Nanobody replacements against the ribonuclease P protein component

A tyrosine on one of the target's helices stood out at this site, with several side chains of the starting nanobody gathered around it. The target was the protein component of ribonuclease P, the enzyme that trims the 5′ leader from precursor tRNA, and the binder was a 117-residue nanobody (VHH). Every structure and outcome here was computed, so statements about binding are predictions with no laboratory measurement behind them.

Target sequence: MRYRPLRHNSEFGRVYARGKAYVDHALVLYVLKTRAKQTRVGLTATKKVGCAVQRNRARRVMKAAIDEHLDYNIGGYNLIFVARAATPRLKSWQVSRAVARLFRAAGLPDKALRPDAPPPASRPPRRPSGPAPEDAAP

Starting nanobody sequence: QVQLQESGGGLVQPGGSLRLSCAASGFTNDDYQVRWYRQAPGEEREFVAFIILFIDFTNYADSVKGRFTISRDNGKNTLYLQMNSLKPEDTAVYFCVAIDLYGGESWGQGTQVTVSS

Predicted complex (target, then binder):
Amino acid sequence: MRYRPLRHNSEFGRVYARGKAYVDHALVLYVLKTRAKQTRVGLTATKKVGCAVQRNRARRVMKAAIDEHLDYNIGGYNLIFVARAATPRLKSWQVSRAVARLFRAAGLPDKALRPDAPPPASRPPRRPSGPAPEDAAP
Amino acid sequence: QVQLQESGGGLVQPGGSLRLSCAASGFTNDDYQVRWYRQAPGEEREFVAFIILFIDFTNYADSVKGRFTISRDNGKNTLYLQMNSLKPEDTAVYFCVAIDLYGGESWGQGTQVTVSS
């Protein structure tokens, strides 16, 4: 399911001015509740994040995390995900965890918590020294 | 604790320019939004412009776009509002406000700008 982008400076400005910020080391999330039936999303990665390659990576890892957690059909929100300097240096599973924490803090529904949802990106499993410790659930 | 002090107001002719300063103390990082508001006598407070310090995002009220520019010094202690092509309707007390990421607000005392022939 695809989110609809915020496109114009005025749309970003409204979210920054009227929305509530939620902070993580990996990124900042601004949330503005709207009357629209669908959620719209902006991604911000400025030169303070780094060079163009780093900014592109930051956008990519954030977009992947958003796709795992956000169902924009559930209500009207305007969301802005703002990369921080750390964002392009983090693994995709670290950014996914950060988005989950931010959704919890903001009270946003998280589609990764649905019973039939595919598992989110995760840290590569450590190889245990003994028998497999996980006999059941993921 | 963040504290703000505006300066640079004064009397100016229509078409003139002024640069307002917002001297900030107590910033420990860039996790702030700084806004300029103005209020004319008997009017409600009006948004003018803001900057989000940890990104270079700026936004302006339509009434000042192209005439006003918000900026920050290299030392990160002072925010500026450059006001060009001033009009009588720009006459007001101008306030700067720092808003942290948790919604905490710190207001300056205001500086008077008067545009009159």

Residues are numbered sequentially along each chain, not by an antibody scheme. The central tyrosine was target Tyr16, part of a helical face with Asn9, Phe12, Gly13 and Ala17. Nearby strands carried Ala21, Val23, Val28, Tyr30, Thr44 and Val82, and the site also included Thr46 and the positively charged Lys48 and Arg84.

At the start, the binder's CDR2 covered most of this surface. Its Phe50, Ile52, Ile55 and Phe57 all touched target Tyr16, while its Phe54 lay on the strands. In CDR1, Asp31 formed a salt bridge with target Arg84, and Gln33 and Arg35 hydrogen bonded to the backbone of target Tyr16 and Ala17, respectively. Leu101 and Tyr102 of CDR3 rested against target Val23. Each round made one replacement in the working design, meaning the best design so far.

Round 1. Changing phenylalanine 54 to tyrosine in CDR2 lowered predicted affinity. The phenylalanine had rested against target Tyr30 and Val82, and the tyrosine kept that packing while adding a hydrogen bond to Tyr30. A hydroxyl group must shed water to enter an interface, and the new bond may not have repaid that cost on a largely nonpolar patch. Phe54 stayed.

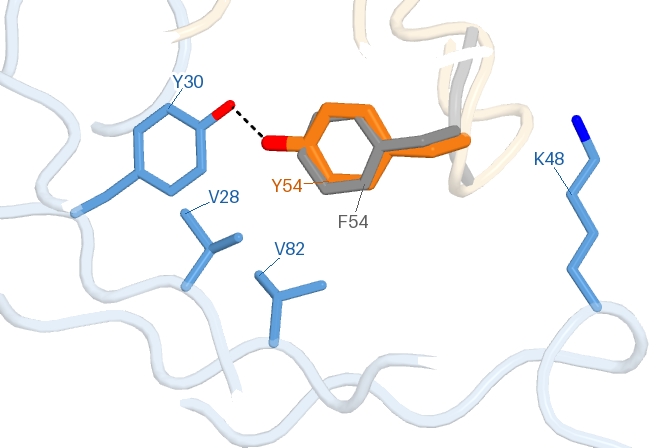
Phenylalanine 54 to tyrosine, with the old side chain in gray, the new one in orange and target Val28, Tyr30, Lys48 and Val82 in blue. Dashes in these pictures mark polar contacts in a single prediction; the text goes by what most predictions agree on, which may be fewer bonds.

Round 2. The replacement of leucine 101 to isoleucine, in CDR3, gave a far poorer predicted binder. Leucine had packed against target Val23, but with isoleucine the complex could not be modelled reliably. The two are equal in size, though isoleucine branches next to the backbone, which may have disturbed the loop or its fit against the strand. Leu101 was retained.

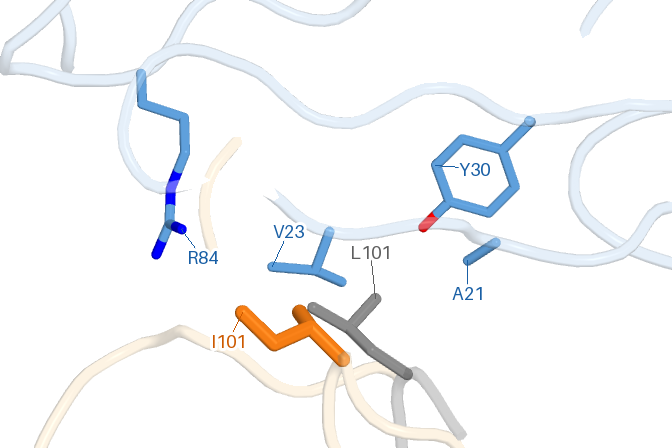
Leucine 101 to isoleucine, shown with target Ala21, Val23, Tyr30 and Arg84.

Round 3. With isoleucine 55 to threonine in CDR2, predicted affinity was higher. Isoleucine had touched target Tyr16, Thr44 and Thr46, whereas threonine touched only Thr44 and Thr46. Elsewhere, binder Leu101 gained a contact with target Val28. A smaller, more polar side chain plausibly suited the neighboring threonines and let the nanobody settle closer to the strands. Thr55 entered the working design.

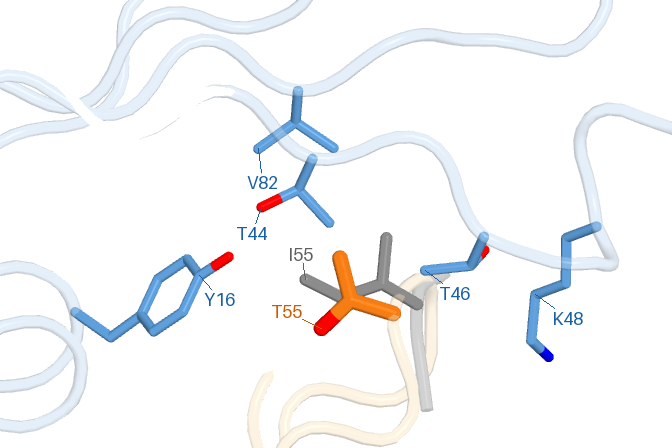
Isoleucine 55 to threonine, shown with target Tyr16, Thr44, Thr46, Lys48 and Val82.

Round 4. Phenylalanine 57 to lysine, also in CDR2, made predicted affinity much lower. The ring had spread across target Asn9, Phe12, Gly13 and Tyr16, and the lysine variant had no dependable modelled position on the target. Glycine leaves an open spot on a helix where a flat ring can lie close, and a flexible, charged chain was probably a poor substitute there. The working design kept Phe57.

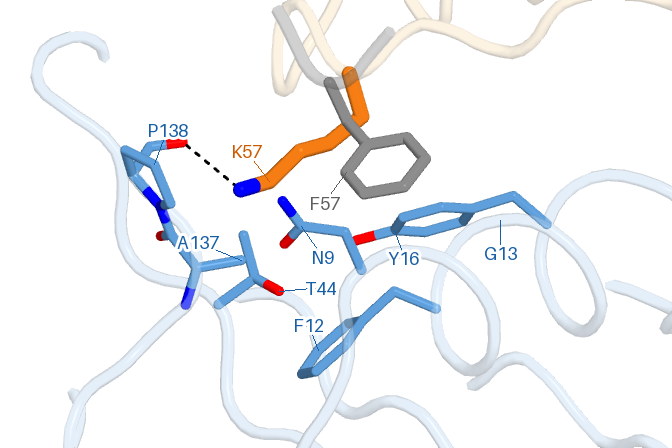
Phenylalanine 57 to lysine, shown with target residues including Asn9, Phe12, Gly13, Tyr16 and Thr44.

Round 5. Tyrosine 102 to phenylalanine in CDR3 produced a poorer predicted binder. Tyrosine had leaned on target Val23, while phenylalanine made no consistent contact with the target. Only the hydroxyl differed, which suggested that a polar tip helped the side chain sit at this edge of the site, although no hydrogen bond to the target had been seen. The replacement was dropped.

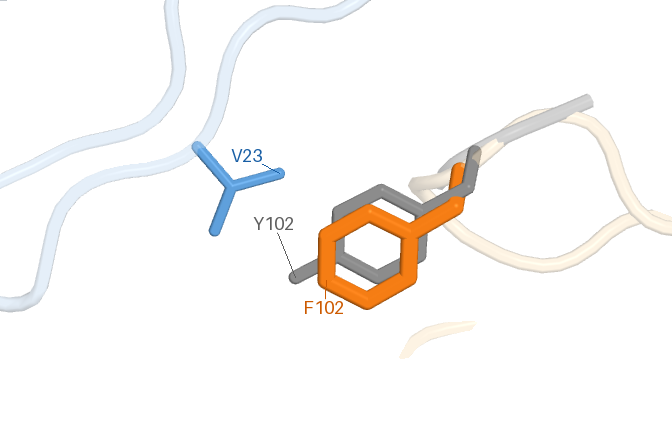
Tyrosine 102 to phenylalanine, shown with target Val23.

Round 6. After threonine 55 to arginine in CDR2, predicted affinity fell sharply. Threonine had fitted against target Thr44 and Thr46, but arginine left the binding arrangement uncertain. A long, charged side chain probably could not be housed in a space where threonine had already done better than isoleucine. Thr55 remained.

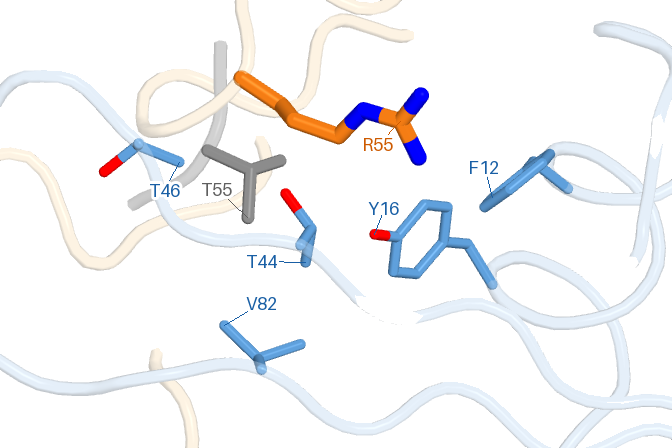
Threonine 55 to arginine, shown with target Phe12, Tyr16, Thr44, Thr46 and Val82.

Round 7. Phenylalanine 54 to leucine in CDR2 yielded a better predicted binder. Where the ring had met target Tyr30 and Val82, leucine met Val28 and Val82. Binder Thr55 now reached target Val82, and binder Leu101 reached target Ala21 and Tyr30. In exchange, binder Arg35 stopped packing against target Ala17, and the hydrogen bonds to target Asn9 from binder Asn59 and the Thr58 backbone disappeared. The smaller aliphatic side chain seemed to allow closer packing on the strands, outweighing the losses along the helix. Leu54 was carried forward.

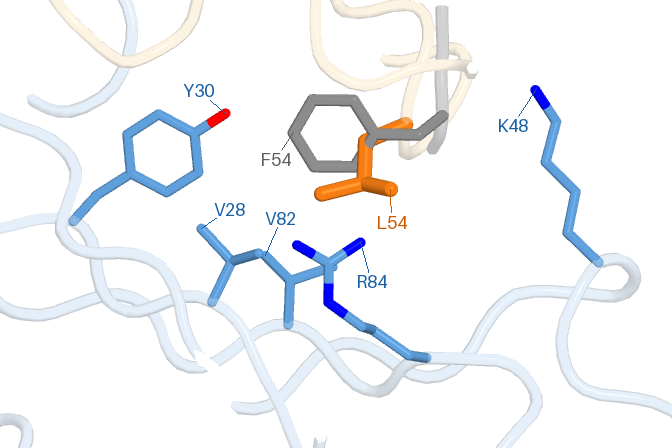
Phenylalanine 54 to leucine, shown with target Val28, Tyr30, Lys48, Val82 and Arg84.

Round 8. Tyrosine 102 to arginine in CDR3 raised predicted affinity by a large margin. By this stage the tyrosine only grazed target Val23, whereas arginine packed against it. However, arginine also brought a positive charge near target Arg84, and binder Leu101 lost its contact with target Val28, so the contacts did not explain the size of the gain. Possibly the arginine's hydrocarbon stem covered the valine while its charged end stayed in water. The working design took Arg102.

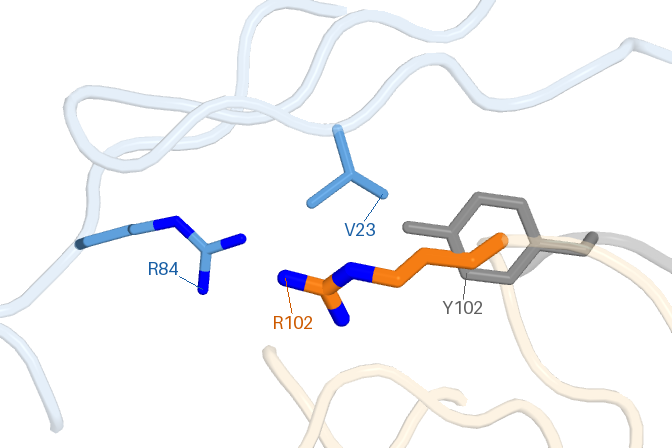
Tyrosine 102 to arginine, shown with target Val23 and Arg84.

Round 9. Aspartate 31 to glutamate in CDR1 left predicted affinity about the same. Both acids formed a salt bridge with target Arg84. The longer glutamate also packed against target Val23 and Arg84, while binder Leu54 lost touch with target Val82. These changes may have offset one another, with either chain length able to supply the negative charge. Asp31 was kept.

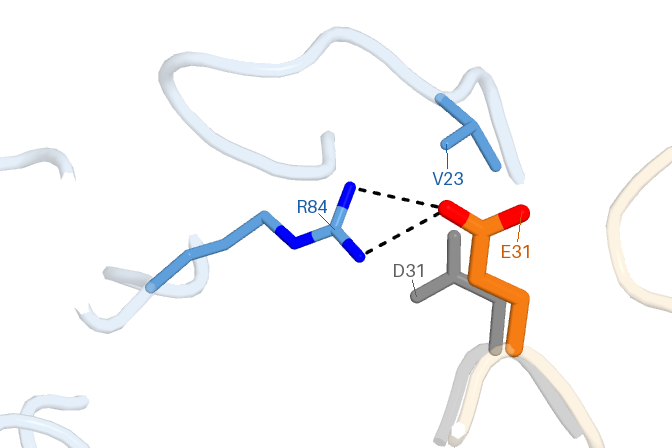
Aspartate 31 to glutamate, shown with target Val23 and Arg84.

Round 10. The variant carrying leucine 53 to glutamine in CDR2 was a poorer predicted binder. Both residues hydrogen bonded to target Lys48 through their own backbone, so the contacts offered no explanation. Leucine may have helped to hold the loop in shape in a way the polar glutamine could not. Leu53 stayed in place.

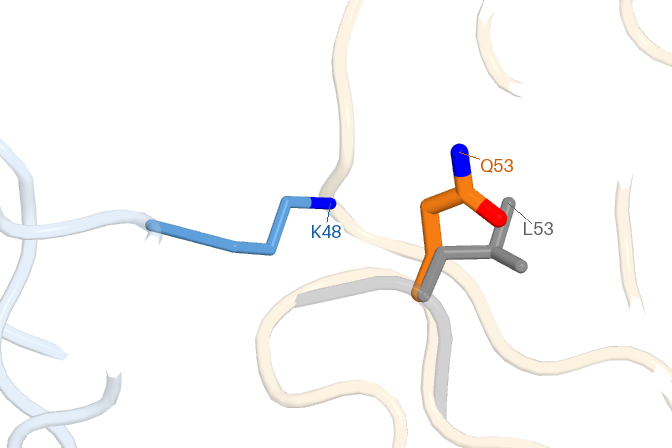
Leucine 53 to glutamine, shown with target Lys48.

Round 11. Leucine 54 to phenylalanine, which put the starting residue back into CDR2, led to lower predicted affinity. The ring touched target Val28 and Val82 just as leucine had, but neighboring binder Thr55 lost its contact with target Thr44. The extra bulk may have nudged the loop out of position. This agreed with round 7, now with Arg102 present, and Leu54 was retained.

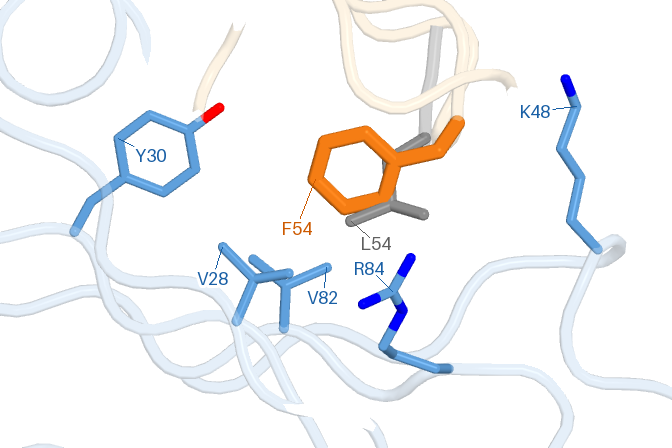
Leucine 54 to phenylalanine, shown with target Val28, Tyr30, Lys48, Val82 and Arg84.

Round 12. With phenylalanine 50 to glycine in CDR2, the nanobody became a poorer predicted binder. The ring had covered target Gly13, Tyr16 and Ala17, and glycine held no lasting contact. Binder Thr55 again came away from target Thr44. Removing the side chain likely left a gap over the helix and loosened the loop. Phe50 remained in the working design.

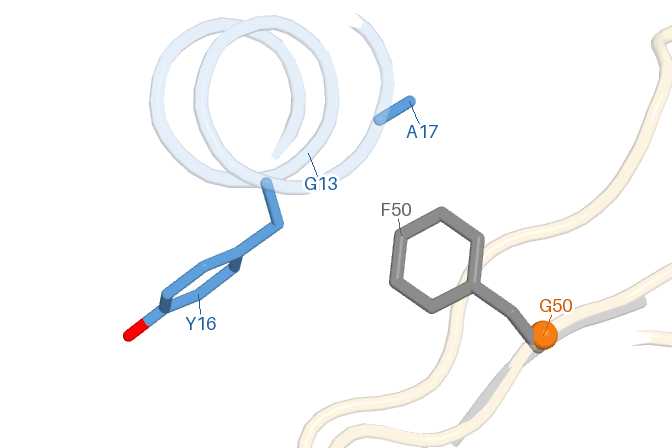
Phenylalanine 50 to glycine, shown with target Gly13, Tyr16 and Ala17.

Round 13. Aspartate 56 to glycine in CDR2 made no real difference to predicted affinity. The aspartate had formed a salt bridge with target Lys48, and glycine had no stable contact in its place. Salt bridges exposed to water often contribute little, because both charges are well solvated when apart, and that may have applied here. With nothing gained, Asp56 stayed.

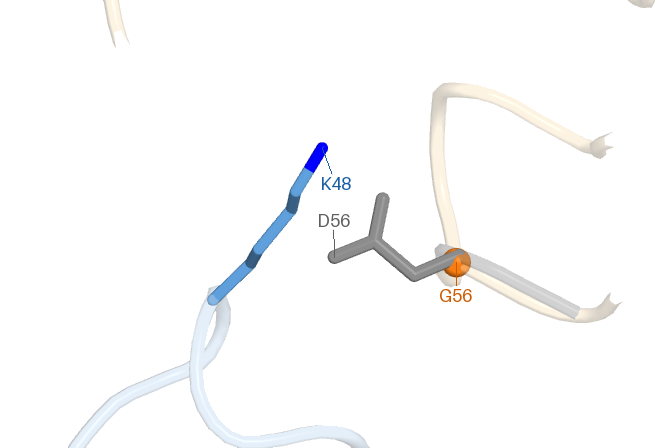
Aspartate 56 to glycine, shown with target Lys48.

Round 14. Predicted affinity for phenylalanine 57 to leucine, in CDR2, was lower. Leucine held on to target Tyr16 but gave up the ring's contacts with Asn9, Phe12 and Gly13, and binder Thr55 lost target Thr44. The setback was milder than with lysine in round 4, suggesting that nonpolar character helped but that a broad ring was needed to span the helix. Phe57 was kept.

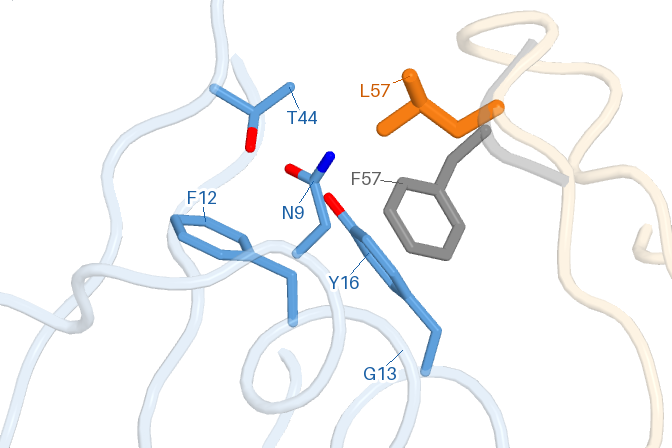
Phenylalanine 57 to leucine, shown with target Asn9, Phe12, Gly13, Tyr16 and Thr44.

Round 15. Threonine 55 to alanine in CDR2 gave an essentially unchanged predicted affinity. Alanine touched target Tyr16 and Val82 instead of Thr44 and Thr46, and the salt bridge from binder Asp56 to target Lys48 was lost. Taken with the isoleucine and arginine results, this implied that small size mattered more than threonine's hydroxyl. The working design kept Thr55.

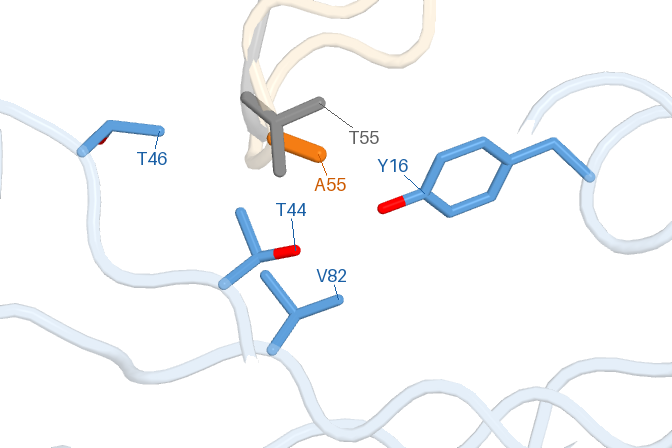
Threonine 55 to alanine, shown with target Tyr16, Thr44, Thr46 and Val82.

The best design overall was the one reached in round 8, which combined isoleucine 55 to threonine, phenylalanine 54 to leucine and tyrosine 102 to arginine. It was a far better predicted binder than the starting nanobody, and its interface was modelled with confidence.

Final nanobody sequence: QVQLQESGGGLVQPGGSLRLSCAASGFTNDDYQVRWYRQAPGEEREFVAFIILLTDFTNYADSVKGRFTISRDNGKNTLYLQMNSLKPEDTAVYFCVAIDLRGGESWGQGTQVTVSS

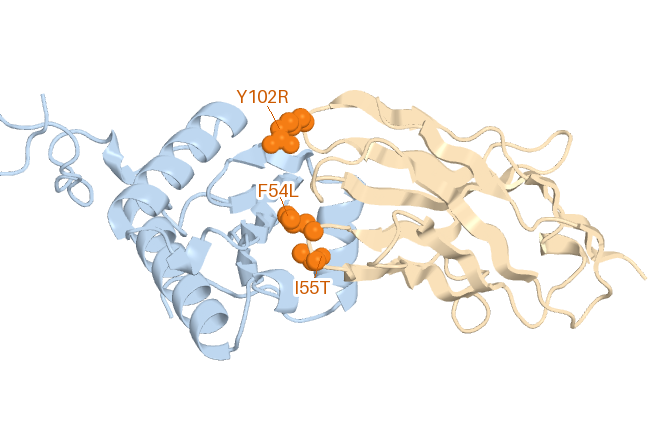
The whole final complex, with the target in pale blue, the binder in pale orange and the side chains that differ from the start as orange spheres.

For this target, the predictions favored aromatic rings at binder positions 50 and 57, covering the helix around target Gly13 and Tyr16. On the strands they favored leucine at binder 54, against target Val28 and Val82, and leucine at binder 101, against target Ala21, Val23 and Tyr30. Binder position 55 did best with a small residue, threonine or alanine. Arginine was the best residue tried at binder 102 despite nearby target Arg84, and leucine was preferred to glutamine at binder 53.

Among the charged contacts, either acid at binder 31 served to pair with target Arg84, while the bridge from binder Asp56 to target Lys48 appeared dispensable. Binder Asp30, Gln33, Arg35 and Ile52 also contacted the target in the final model but were never varied. The predictions argued against aromatic bulk at binder 54, phenylalanine at 102 and loss of the ring at 50 or 57, and most strongly against arginine at 55, lysine at 57 and isoleucine at 101.